# Mutations in a minibinder directed at a Bacillaceae hydrolase

A phenylalanine, lying on a β-strand beneath two binder helices, marked the site on the target, a hydrolase from Bacillaceae. Other hydrophobic and polar strand residues surrounded it, and a loop with consecutive glycines bordered the site. Every structure and every effect on binding described here was computed rather than measured.

Target sequence: MRREECEDCRKKSESKHRCKGCACDQFRKLSTNTEVDLFLSGGTILEDLVFVNFDEKNCCAFFNSEREGGQLIVVDCQFVQAIGFEAD

Starting binder, 78 residues: SSETAKNVFAYLKNYVAAASLERFEDYAKNSIKDIRTGADFLVKVMGEDREEVERTRDEAVRAVEEIARRKRRRVARQ

The two are predicted to dock like this:
């Protein structure tokens, strides 16, 4: 992944939409504690995740998987093909 | 940046705080592991400031440990 750099402004890249894709746009808007399933490139499905935080600078979306008392999972938002939202 | 560490670790602390008296030990153990692993990831992979992340990590670990101690006392009184 190429980064844009001028000294400080490149390290804190203000480039808009650096993380491209529908899922990245959604993670920018999601609230902490939103429950989702993630459908990843390659066919892996991560089910029953809780959204924690999105770091747009690095495209890193943070989730908690509640299996066995919790597990923090970090996903590159650019490899998410679909997001399933949990119904009540 | 440093905001990511604060947000993620605050979430993990609150997750333990919400845990039932039956399950809180597992939640605390897992959250401390995730706080430590997450801090390492933030510094080494995401390039966050080591000193700030490690301070935030230590504060969060101590907070989780205190929550667990309080829950243990509640269990002991039952």
């Amino acid at each position: 992944m190429r980064r844009e750099e001028c000294e400080d402004c490149r390290k804190k890249s203000e480039s808009k939409h650096r993380c491209k894709g529908c899922a990245c746009d959604q993670f920018r808007k999601l609230s902490t504690n939103t429950e989702v399933d993630l459908f990843l490139s390659g066919g892996t499905i991560l089910e029953d995740l809780v959204f924690v935080n999105f770091d747009e600078k690095n495209c890193c979306a943070f989730f908690n998987s509640e299996r066995e008392g919790g597990q923090l999972i970090v996903v590159d938002c650019q490899f998410v093909q679909a997001i399933g939202f949990e119904a009540d | 940046s440093s905001e990511t560490a604060k947000n993620v670790f605050a979430y993990l602390k609150n997750y333990v705080a919400a845990a039932s008296l039956e399950r809180f030990e597992d939640y605390a153990k897992n959250s401390i592991k995730d706080i430590r692993t997450g801090a390492d990831f933030l510094v080494k992979v995401m390039g966050e400031d080591r000193e700030e992340v490690e301070r935030t990590r230590d504060e969060a670990v101590r907070a989780v440990e205190e929550i667990a101690r309080r829950k243990r006392r509640r269990v002991a009184r039952q």

In helix 1 of the starting binder, Thr4 and Asn7 hydrogen-bonded to target Asp55 and Asn53, and Val8 rested on target Phe62 and Leu72. Binder Tyr11 covered target Thr32, Val50 and Val52 and hydrogen-bonded to Asn64, while binder Tyr15 reached the glycine loop. In helix 2, Asn30 and Asp34 hydrogen-bonded to the target backbone, and Phe41 and Met46 met the surface around target Cys60. Each trial applied script-chosen mutations to the best binder so far, called the template.

## Trial 1: Asp26→Val/Leu42→Arg

With Asp26→Val/Leu42→Arg, predicted affinity fell far below the template's. Asp26 had only grazed target Gly69, as Leu42 had Phe62, and the variant could not be placed reliably. A charged arginine may have suited the aromatic surface poorly, but the mutations were not tested separately.

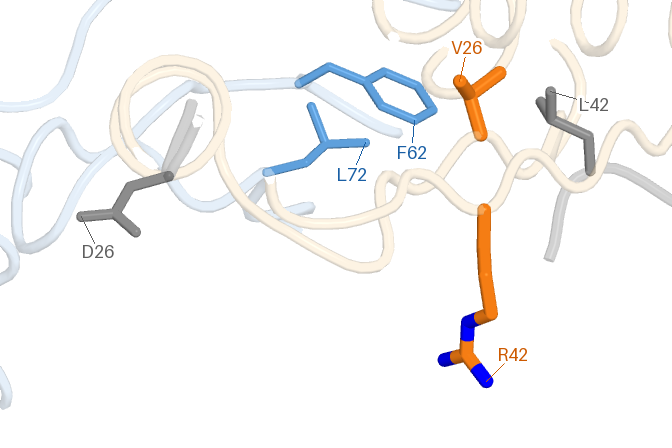
Asp26→Val/Leu42→Arg overlaid on the template's pose, with old side chains in gray, new ones in orange, and target Phe62 and Leu72 in blue. Throughout, dashed lines are the polar contacts of just the one model drawn; the text follows the consensus of the predictions, so the two can differ.

## Trial 2: Asn30→Gln

Modelling Asn30→Gln suggested much poorer binding. Asn30 had hydrogen-bonded to the backbone of target Glu68, Gly69 and Gly70, and no dependable complex emerged with glutamine. The extra methylene probably carried the amide out of register with the loop.

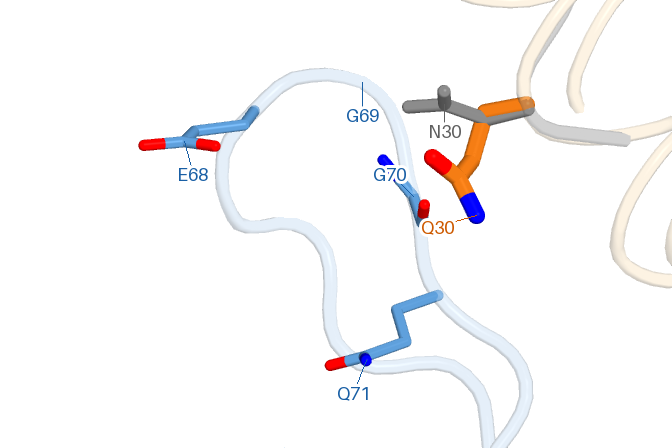
Asn30→Gln overlaid on the template's pose beside target Glu68, Gly69, Gly70 and Gln71.

## Trial 3: Tyr27→Val

When Tyr27→Val was applied, computed binding dropped sharply. Tyr27 had lain against target Gly69, whereas the variant's position was uncertain. Glycine leaves its backbone open to close packing, which the smaller side chain may have failed to supply in this template.

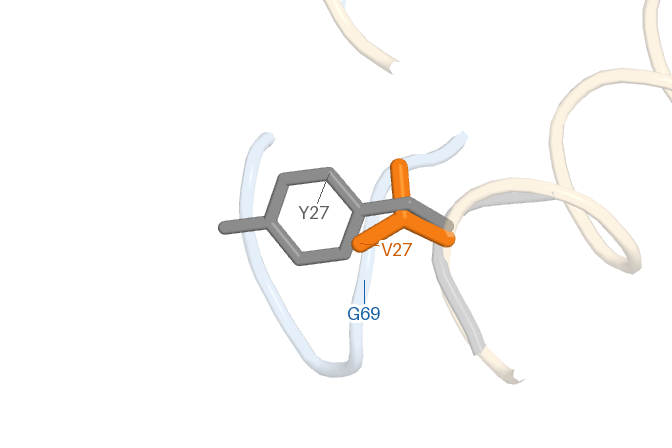
Tyr27→Val overlaid on the template's pose beside target Gly69.

## Trial 4: Leu42→Val/Glu48→Asn

Leu42→Val/Glu48→Asn was a large predicted regression from the template. Leu42 had brushed target Phe62, and Glu48, in a binder loop, had sat near the like-charged target Asp55. Removing that charge should have eased repulsion, yet the variant had no credible binding mode. The contacts did not explain the loss.

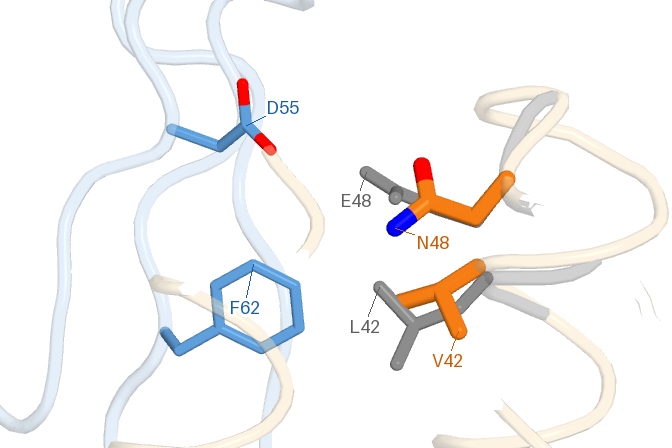
Leu42→Val/Glu48→Asn overlaid on the template's pose near target Asp55 and Phe62.

## Trial 5: Val8→Glu

In the screen, Val8→Glu was predicted to weaken binding greatly. Val8 had nestled against target Phe62 and Leu72, and the variant found no reliable placement. Burying a carboxylate against these nonpolar side chains would probably strip its water without providing a partner.

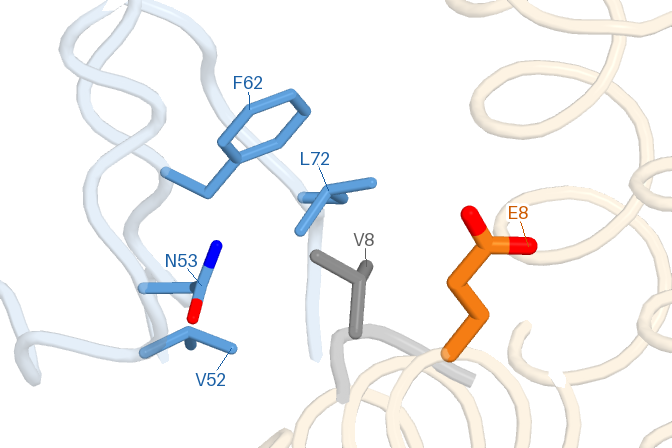
Val8→Glu overlaid on the template's pose among target Val52, Asn53, Phe62 and Leu72.

## Trial 6: Thr4→Tyr

Predicted binding after Thr4→Tyr was much reduced. Thr4 had touched target Phe62 while hydrogen-bonding to Asp55. The variant's contacts were uncertain, but tyrosine was probably too bulky and held its hydroxyl too far out to make the same bond.

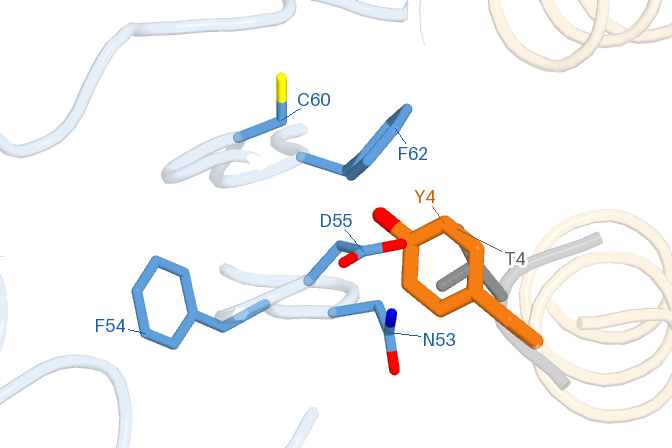
Thr4→Tyr overlaid on the template's pose near target Asn53, Asp55, Cys60 and Phe62.

## Trial 7: Tyr27→Phe

With Tyr27→Phe, modelled affinity was greatly diminished relative to the template. Phenylalanine retained an aromatic ring that could have met target Gly69, but no trustworthy complex formed. Tyr27 had made no hydrogen bond to the target, so its contacts left the cost of losing the hydroxyl unexplained.

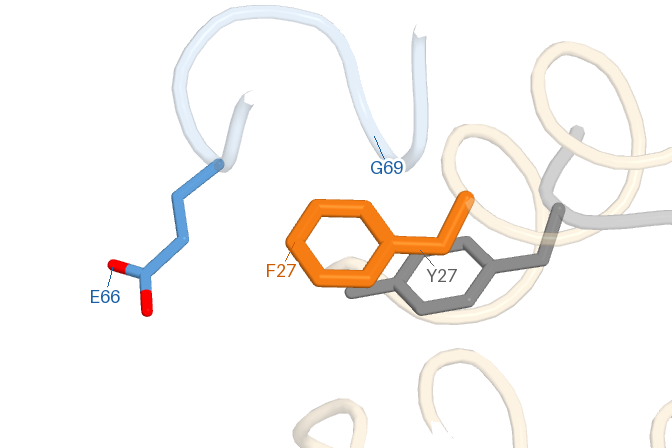
Tyr27→Phe with target Glu66 and Gly69.

## Trial 8: Thr4→Glu/Asn7→Asp

The calculation for Thr4→Glu/Asn7→Asp suggested far poorer binding. The original residues had hydrogen-bonded to target Asp55 and Asn53, and the variant could not be positioned with confidence. Added negative charge near Asp55 plausibly introduced repulsion, although neither mutation could be blamed alone.

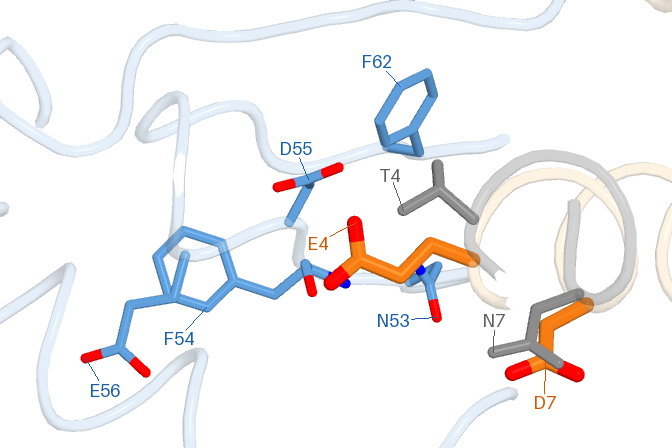
Thr4→Glu/Asn7→Asp overlaid on the template's pose near target Asn53, Asp55, Glu56 and Phe62.

## Trial 9: Tyr27→Val/Met46→Leu

Applying Tyr27→Val/Met46→Leu sent predicted binding steeply down. Tyr27 had met target Gly69, and the flexible Met46 had stretched across Asp55, Asn58, Cys60 and Phe62. The variant's arrangement was unresolved. Because Tyr27→Val alone had already been costly in this template, the trial revealed little about leucine at position 46.

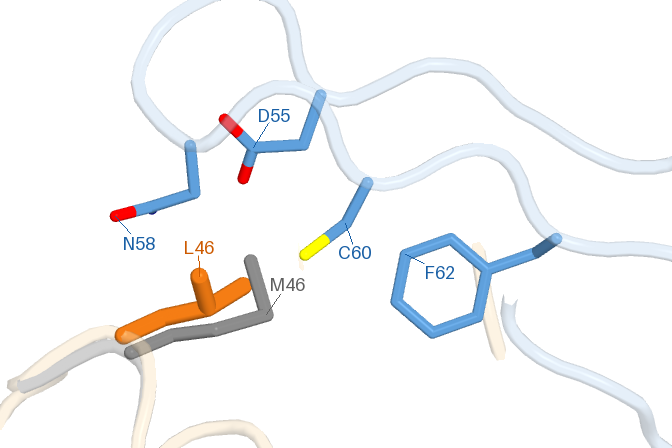
Met46→Leu overlaid on the template's pose against target Asp55, Asn58, Cys60 and Phe62.

## Trial 10: Asp26→Lys/Thr56→Leu

Asp26→Lys/Thr56→Leu was a predicted improvement, and both mutations were carried forward in the new template. Whereas Asp26 had hardly reached target Gly69, Lys26 lay against Glu68. A long, positive side chain plausibly suited this acidic loop better than a short, negative one. Binder position 56, in helix 3, made no consistent target contact before or after, but leucine could have helped by favoring the helix, so the gain belonged to the pair.

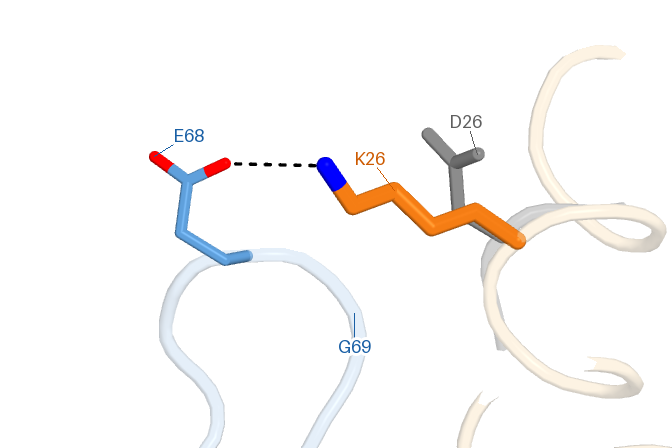
Asp26→Lys with target Glu68 and Gly69.

## Trial 11: Tyr15→Met

Tyr15→Met was predicted to weaken binding severely relative to the new template. Tyr15 had covered target Glu66, Gly69 and Gly70, whereas Met15 leaned on Asn64, and binder Tyr11 lost its hydrogen bond to that asparagine. The broad ring may have both covered the loop and supported the neighboring bond.

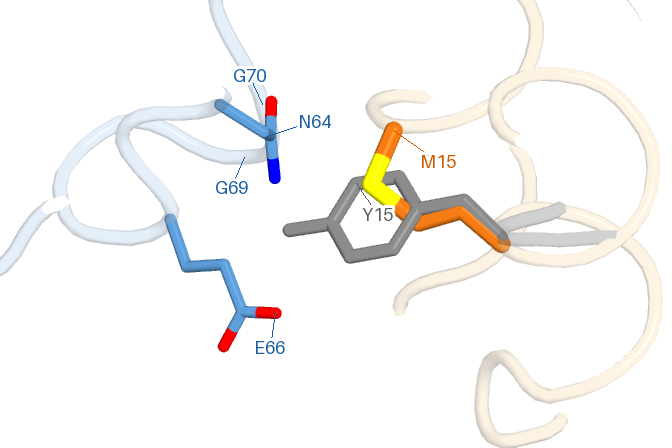
Tyr15→Met with target Asn64, Glu66, Gly69 and Gly70.

## Trial 12: Tyr27→Glu

After Tyr27→Glu, computed binding was far lower. Tyr27 had still rested on target Gly69 in this template, but the variant gave no convincing complex. Glutamate probably offered a poorer packing surface and brought negative charge toward target Glu68.

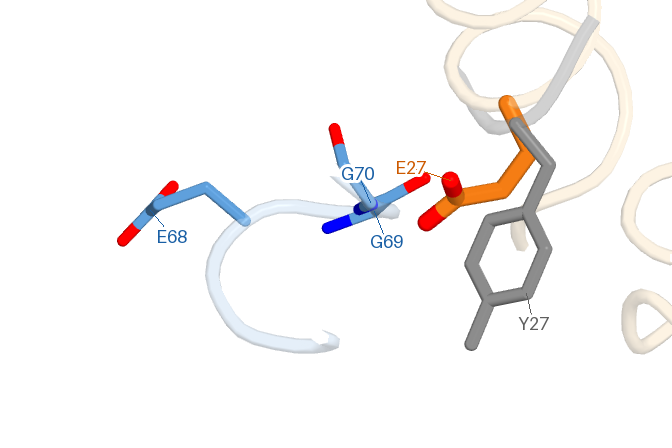
Tyr27→Glu overlaid on the template's pose beside target Glu68, Gly69 and Gly70.

## Trial 13: Leu12→Gln/Glu48→Asp

Leu12→Gln/Glu48→Asp left predicted affinity far below the template's. Leu12 had made only marginal contact with target Leu72, and aspartate preserved the negative charge that Glu48 had held near target Asp55. The variant's placement was uncertain. A polar residue at position 12 might have disturbed the binder's own packing, but the contacts did not identify a cause.

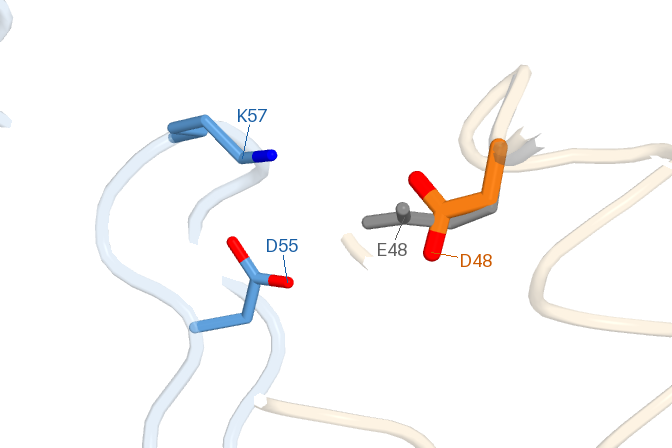
Glu48→Asp overlaid on the template's pose near target Asp55 and Lys57.

## Trial 14: Val8→Met/Tyr15→Ser

Modelling Val8→Met/Tyr15→Ser pointed to much weaker binding. Val8 had fitted against target Phe62 and Leu72, and Tyr15 against Glu66, Gly69 and Gly70, but the new contacts could not be established. Methionine may have crowded the first patch, serine may have uncovered the second, or both.

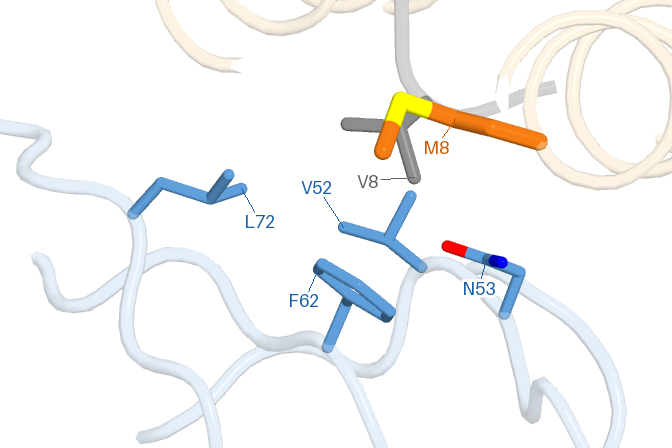
Val8→Met with target Val52, Asn53, Phe62 and Leu72.

## Trial 15: Tyr27→Val

When Tyr27→Val was applied to the template carrying Lys26 and Leu56, predicted binding rose, and the variant became the template. Val27 kept the contact with target Gly69, although binder Tyr15 lost its own contact there. The same mutation had been strongly unfavorable in trial 3, so its effect depended on Asp26→Lys/Thr56→Leu. Those mutations may have let a smaller residue settle against the loop, but the contacts alone did not explain the gain.

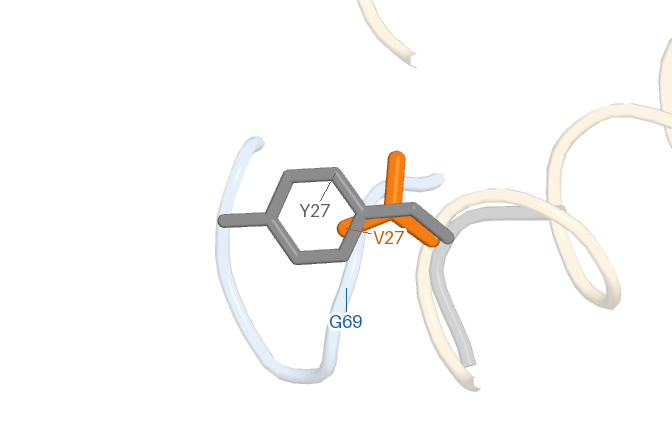
Tyr27→Val with target Gly69.

## Trial 16: Asn30→Leu

Asn30→Leu was a large computed setback from the template. Asn30 had hydrogen-bonded to the backbone of target Glu68 and Gly70, and the variant could not be seated reliably. Leucine is of similar size, but its side chain cannot make such bonds. Together with the glutamine result, this suggested that both the amide and its reach mattered.

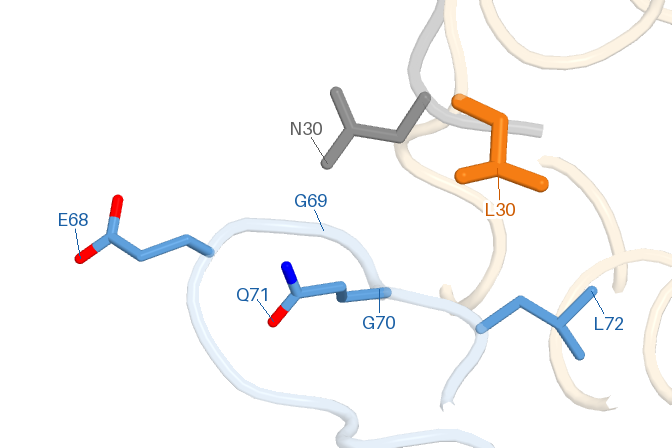
Asn30→Leu overlaid on the template's pose beside target Glu68, Gly69, Gly70, Gln71 and Leu72.

## Trial 17: Tyr15→Asn

In the screen, Tyr15→Asn was predicted to weaken binding. Tyr15 had lain across target Asn64, Glu66 and Gly70, whereas Asn15 only skimmed Asn64. Binder Asn30 gained a hydrogen bond to the backbone of target Gly69, but binder Tyr11 lost its bond to Asn64. The same loss had accompanied Met15, again suggesting that the Tyr15 ring supported that bond.

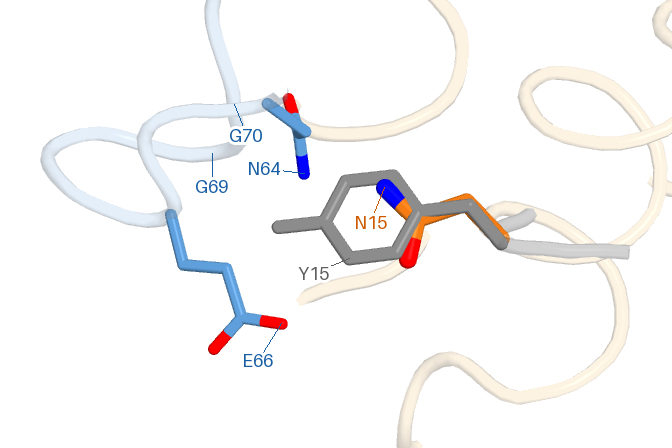
Tyr15→Asn with target Asn64, Glu66, Gly69 and Gly70.

## Final design: Asp26→Lys/Tyr27→Val/Thr56→Leu

The best design in the series came from trial 15: SSETAKNVFAYLKNYVAAASLERFEKVAKNSIKDIRTGADFLVKVMGEDREEVERLRDEAVRAVEEIARRKRRRVARQ

Its predicted binding was far better than that of the starting binder, and its interface was modelled with confidence. Most starting contacts persisted, and binder Lys26 formed a salt bridge with target Glu68.

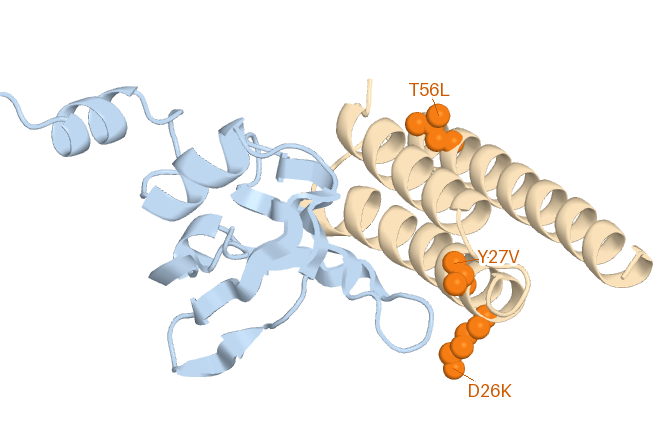
The final complex, with the target in pale blue, the binder in pale orange, and binder Lys26, Val27 and Leu56 as orange spheres.

## What the predictions favored

Over the target's strands, the predictions favored a compact nonpolar residue at binder position 8, against Phe62 and Leu72, and a small hydrogen-bonding residue at position 4, facing Asp55. Binder Asn7 supplied a neutral amide for target Asn53, and Met46 a flexible packing surface, though neither was mutated alone. The aromatic Tyr11 and Phe41 and the backbone-binding Asp34 also carried the modelled interface but were never varied.

At the target's acidic glycine loop, the predictions favored the broad ring of binder Tyr15 and the short amide of Asn30. They also favored a positive Lys26, tested only alongside Leu56. Valine was preferred to tyrosine at position 27 only once that pair was present.

The changes to avoid were charge at binder position 8, bulk at 4, loss of the ring at 15, a longer or nonpolar side chain at 30, and added acids facing target Asp55 or the Glu68 loop.